# Designing a minibinder against a histidine phosphatase family protein

The target was a histidine phosphatase family protein from Bacilli.

Target sequence: MITNIYFIRHAESPFIFGKEKERPLSEKGFKDAKTIADKLSHIHFDQFISSSYNRAIQTVEPLANGAPIKLYKELREKTLKGAYKSSEEEIENAIEMSLEDHEFKLEGGETTKEVLERSIPVIESILQDETLKTVAIGTHGNIMTIIMNYYRPEIGYEFWKSTTKPDVYQCTFEGSKLKEITRI

Starting binder sequence: QELTRQEKEEIMVDDLFEKNPEFEEKHMKEFHKQIPDPDLQSDADFMKLFYEMAKAEGYEVKQF

All structures and outcomes described here were predicted by a model, and none was measured experimentally.

## Round 1

The predicted effect of E10->F and D37->H on binding, judged against the starting design as the reference, was a large reduction. Binder E10 had rested against target F17, while binder D37 formed a salt bridge with target K165 despite lying near the target's like-charged E88. The variant could not be placed reliably. Losing the salt bridge may have outweighed any relief of repulsion, although neither substitution was tested alone.

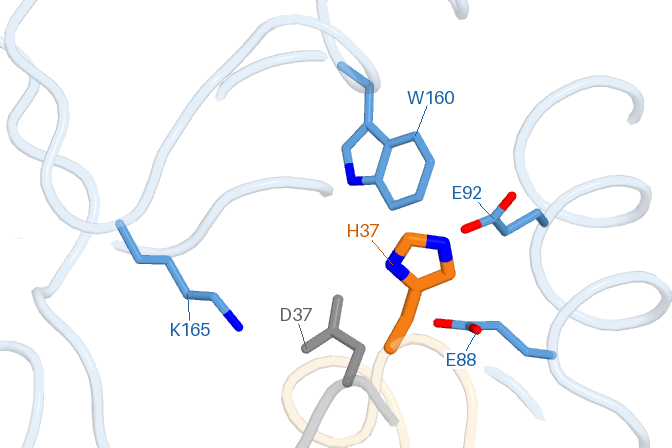
D37->H laid onto the reference pose, with the old side chain gray, the new one orange, and target E88, E92, W160 and K165 blue. The close-ups each come from a single predicted structure, whose polar contacts are dashed; the text counts only contacts that most of the models share.

## Round 2

Computationally, the binder carrying L40->V and S42->Q bound unfavorably compared with the reference. In the binder's loop, L40 had reached target E88 and I91, whereas the shorter valine retained only I91. Binder S42 had grazed target F15 and K81, and glutamine settled against K81. That gain apparently did not offset the shorter reach at position 40, and both substitutions were discarded.

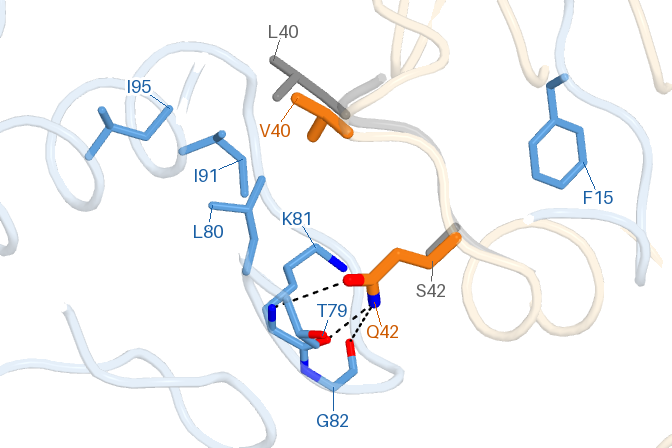
L40->V and S42->Q, with target residues including F15, K81, I91 and I95.

## Round 3

The variant with Q6->L and I35->Y was predicted to be a better binder than the reference. In the binder's first helix, Q6 had scarcely met target F17 and G18, but leucine packed against both, plausibly because a nonpolar side chain suits the phenyl ring. Binder Y35, like the isoleucine before it, only skimmed the target around S86. Elsewhere, binder D39 gained a salt bridge with target R55, and the repulsive approach of binder D37 to target E88 disappeared. This variant became the reference.

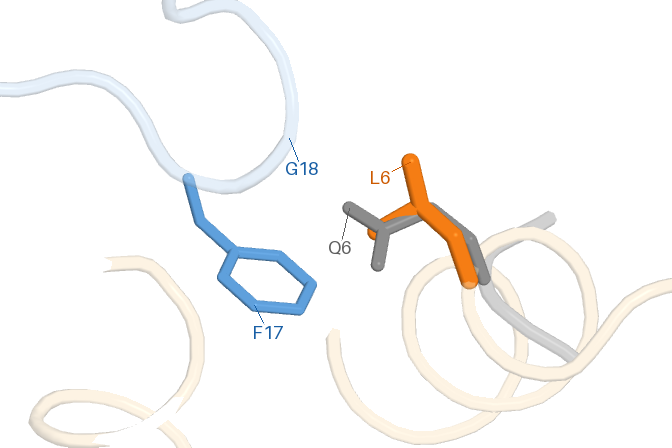
Q6->L beside target F17 and G18.

## Round 4

The complex bearing E9->G and F46->M was predicted to be far looser than the reference complex. Binder E9 had lain against target F17, and F46, in the binder's third helix, against target F15 and F17. No dependable binding arrangement emerged. Glycine may have destabilized the first helix, while flexible methionine may have been a poor replacement for a ring among rings.

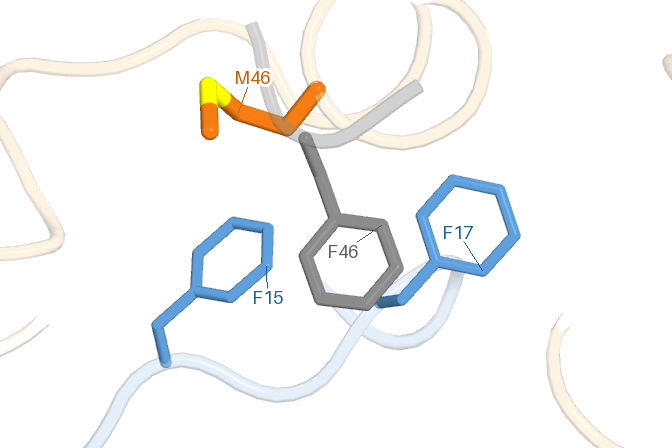
F46->M laid onto the reference pose, with target F15 and F17.

## Round 5

After L6->Q and D43->H, modelled binding deteriorated sharply, leaving the binder's position uncertain. The first substitution removed the leucine that covered target F17 and G18. The second replaced a third-helix aspartate that touched F17 and hydrogen-bonded to the G18 backbone. A small carboxylate accepts backbone hydrogen bonds well, and histidine may not have reproduced its geometry.

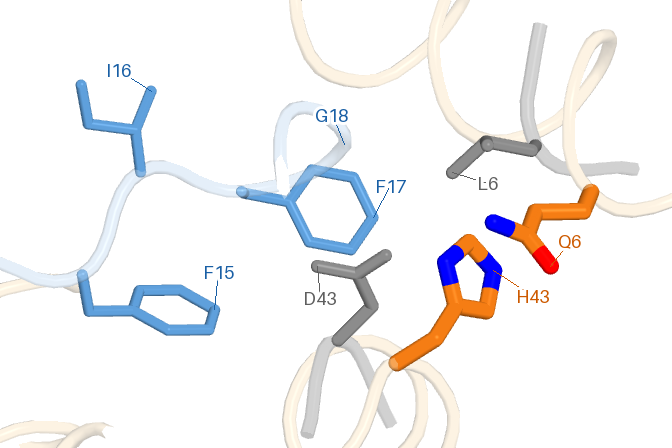
D43->H and L6->Q near target F15, I16, F17 and G18.

## Round 6

The computed effect of E9->R and F46->I, relative to the reference, was a severe loss of binding. Both original residues had contacted target F17, with binder F46 also meeting target F15, and the variant had no trustworthy placement. Either the charge reversal or the exchange of a flat ring for a branched aliphatic group could have been responsible.

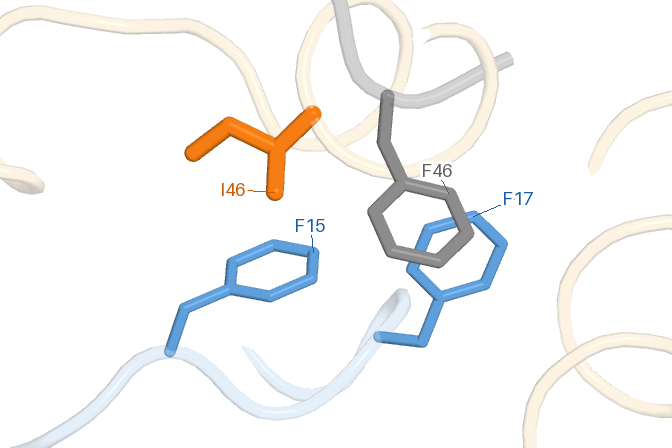
F46->I beside target F15 and F17.

## Round 7

In the model, the binder carrying D37->T and E52->I bound much less favorably than the reference. Binder D37 had made a backbone hydrogen bond to target E88 as well as its salt bridge to K165, whereas binder E52 had only brushed target K85. The new contacts could not be established. As in round 1, removing the negative charge opposite K165 was a plausible cause.

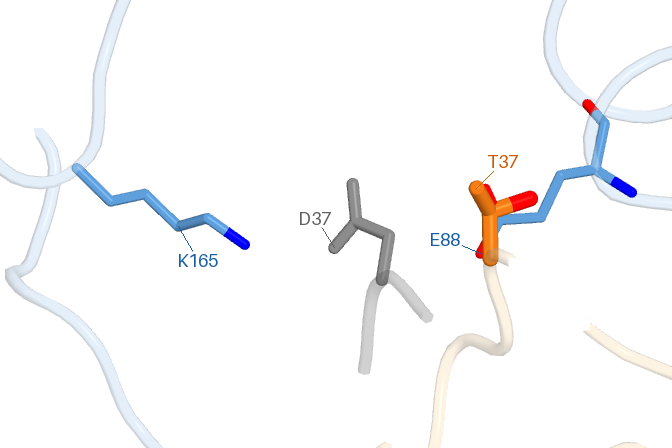
D37->T laid onto the reference pose, with target E88 and K165.

## Round 8

The variant with Q34->K and M47->G was predicted to be a far worse binder than the reference and found no convincing position. Binder Q34, in the second helix, had made glancing contact with target K85, so lysine may have introduced repulsion. Binder M47 had leaned on target F17. Glycine removed that nonpolar side chain and may also have weakened the third helix.

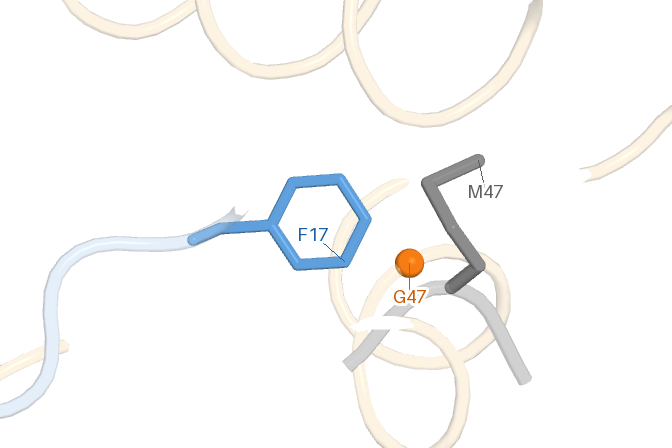
M47->G beside target F17.

## Round 9

With D37->K and D43->Y, the complex was expected to be much looser than with the reference, and its geometry was unresolved. Lysine put a positive charge where aspartate had paired with target K165. Tyrosine put a bulky ring where aspartate had touched target F17 and bonded to the G18 backbone. Both substitutions probably disrupted closely fitted polar interactions.

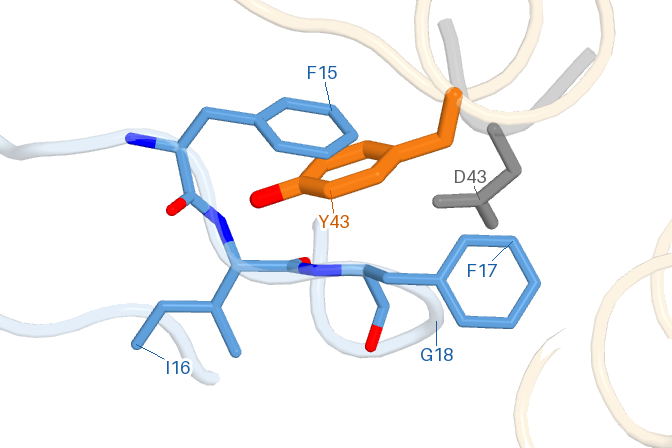
D43->Y laid onto the reference pose, with target F15, I16, F17 and G18.

## Round 10

Following D37->Y and F46->I, predicted binding fell steeply, and no reliable complex was obtained. The binder gave up both the carboxylate facing target K165 and the ring facing target F15 and F17. The result fitted earlier losses involving these positions without separating their contributions. The round 3 design remained the reference.

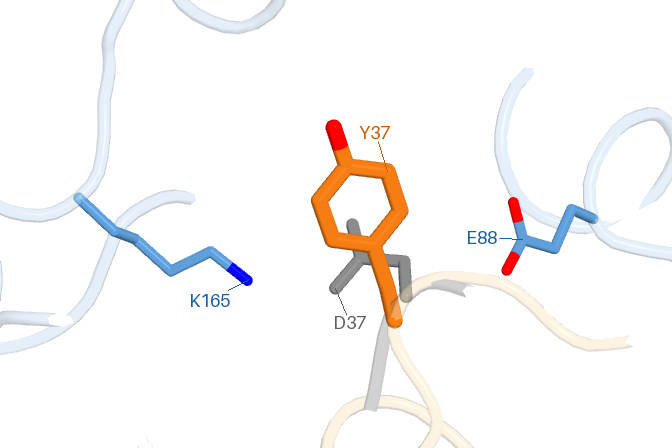
D37->Y laid onto the reference pose, with target E88 and K165.

## Round 11

The predicted effect of Q41->P and K48->S, judged against the reference, was a large improvement in binding. Binder Q41 had lightly touched target F15 and E88, whereas proline sat against F15 and may have stiffened the loop. Binder position 48 kept its contact with target K85, but serine removed a positive charge beside that lysine.

Binder Y35 also gained a hydrogen bond to the target's S86 backbone and packing against S87 and E88. Although binder V13 lost contact with target F17, and binder D39 its bridge to target R55, both substitutions were carried forward.

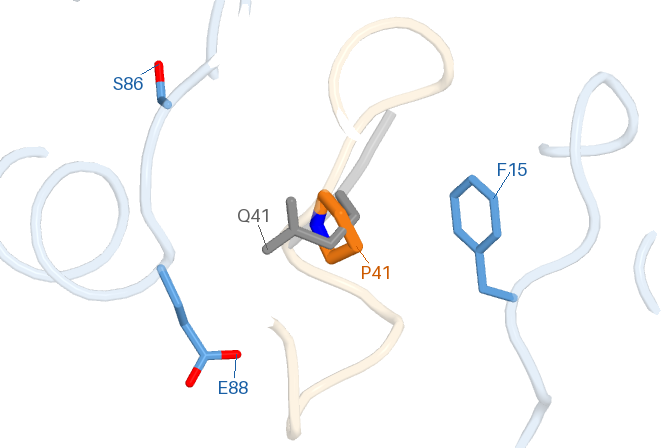
Q41->P with target F15, S86 and E88.

## Round 12

Computationally, the binder carrying P41->I and D43->M bound far less favorably than the new reference and could not be positioned with confidence. Isoleucine removed the proline ring that had met target F15. Methionine could in principle pack against target F17 as aspartate had, but it lacked the carboxylate, so losing the hydrogen bond to the G18 backbone may again have mattered.

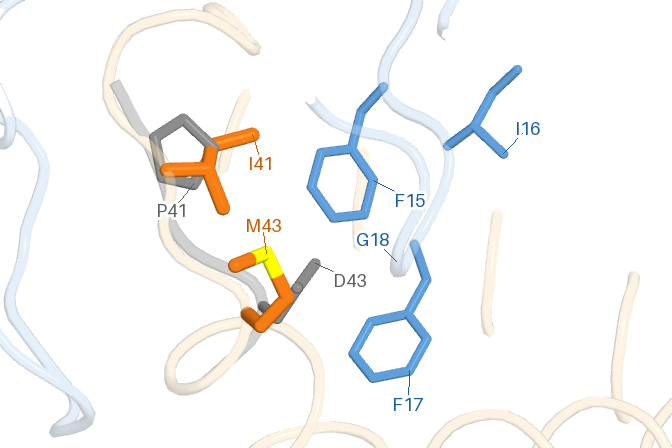
D43->M and P41->I near target F15, I16, F17 and G18.

## Round 13

The variant with K33->R and S42->T was predicted to be about as good a binder as the reference. Neither lysine nor arginine at binder position 33 made lasting contact with the target. At binder position 42, a hydrogen bond to target K81 gave way to packing against the same residue, apparently an even exchange. These conservative substitutions were not retained.

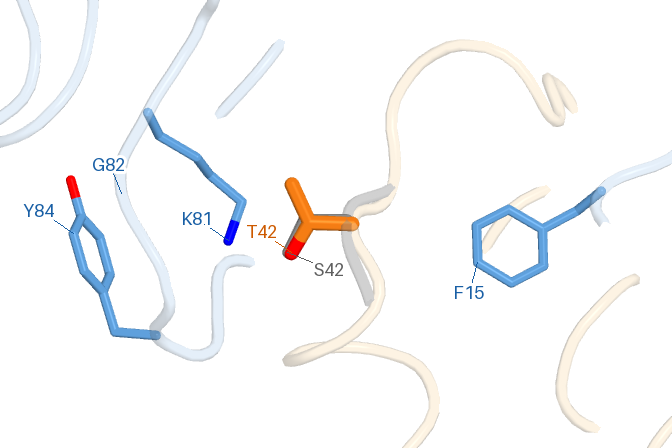
S42->T with target F15, K81, G82 and Y84.

## Round 14

The complex bearing E10->M and F46->Y was predicted to be tighter than the reference complex. Methionine gave up a salt bridge with target K19 but still met target F17, probably offering it a more suitable nonpolar surface. Tyrosine preserved the aromatic ring against target F15 and F17. Binder V13 also regained F17, and binder Y35 added packing against target S86. This variant became the reference.

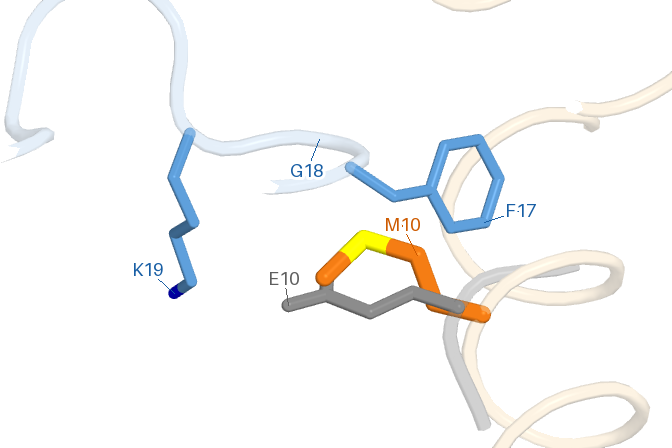
E10->M beside target F17, G18 and K19.

## Round 15

After P41->W and Y46->S, computed binding deteriorated greatly. Tryptophan still contacted target F15, as did serine, but serine no longer reached target F17. Binder Y35 lost its packing against target S86 and S87, and binder D37 its backbone hydrogen bond to target E88, suggesting that the loop had shifted. Binder D39 gained a salt bridge with target R9, which evidently did not compensate.

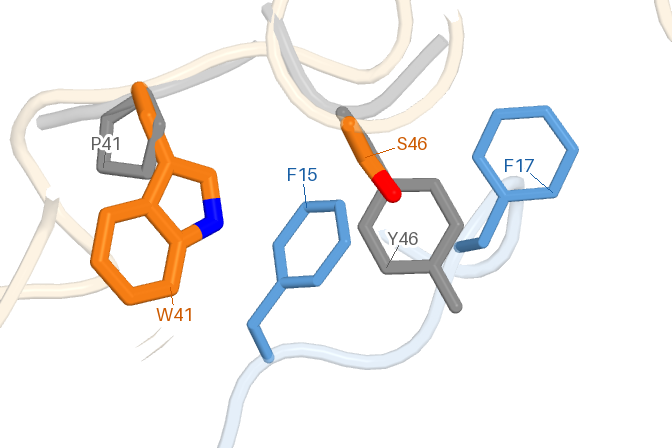
Y46->S and P41->W beside target F15 and F17.

## Round 16

The modelled effect of L6->V and L40->Q, compared with the reference, was reduced binding. Valine only grazed target F17 and G18, which leucine had covered. Binder L40 had nestled among target E88, I91, E92 and W160, whereas glutamine kept I91 and hydrogen-bonded to E92. Binder V13 and Y35 also lost packing contacts. The new hydrogen bond seemingly could not replace the fit of the leucines, and the reference was kept.

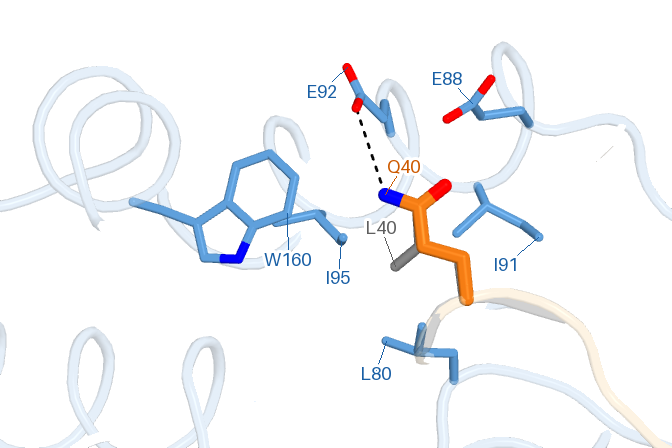
L40->Q with target residues including E88, I91, E92 and W160.

## What this target wants from a binder

The best design came from round 14. It carried Q6->L, E10->M, I35->Y, Q41->P, F46->Y and K48->S, and was predicted to bind far better than the starting design, with a confidently modelled interface.

Final binder sequence: QELTRLEKEMIMVDDLFEKNPEFEEKHMKEFHKQYPDPDLPSDADYMSLFYEMAKAEGYEVKQF

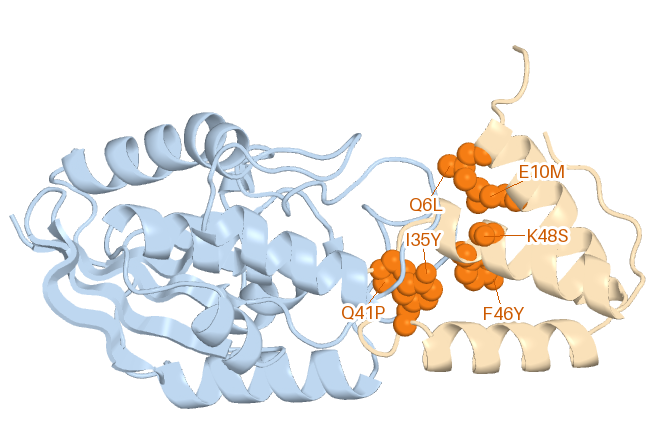
The final complex, with the target pale blue, the binder pale orange, and side chains that differ from the start as orange spheres.

The predictions favored surrounding target F15 and F17 with largely nonpolar side chains. Binder L6, M10, V13 and M47 met F17, binder F31, P38 and P41 met F15, and an aromatic ring at position 46 spanned both. They also favored leucine at binder position 40 against target I91 and W160, tyrosine at 35 along target S86 to E88, and a small neutral residue at 48 beside target K85.

Acidic binder residues supplied the main polar contacts: D37 with target K165, D39 with R23 and K165, D43 with the G18 backbone, D45 with K81, and E52 with K85. Because substitutions came in pairs, individual preferences remained inferences. Within that limit, the predictions argued against replacing binder D37 or D43, removing the ring at 46, exchanging the proline at 41 for a bulkier residue, making the leucines at 6 and 40 shorter or polar, and putting glycine into the contacting helices.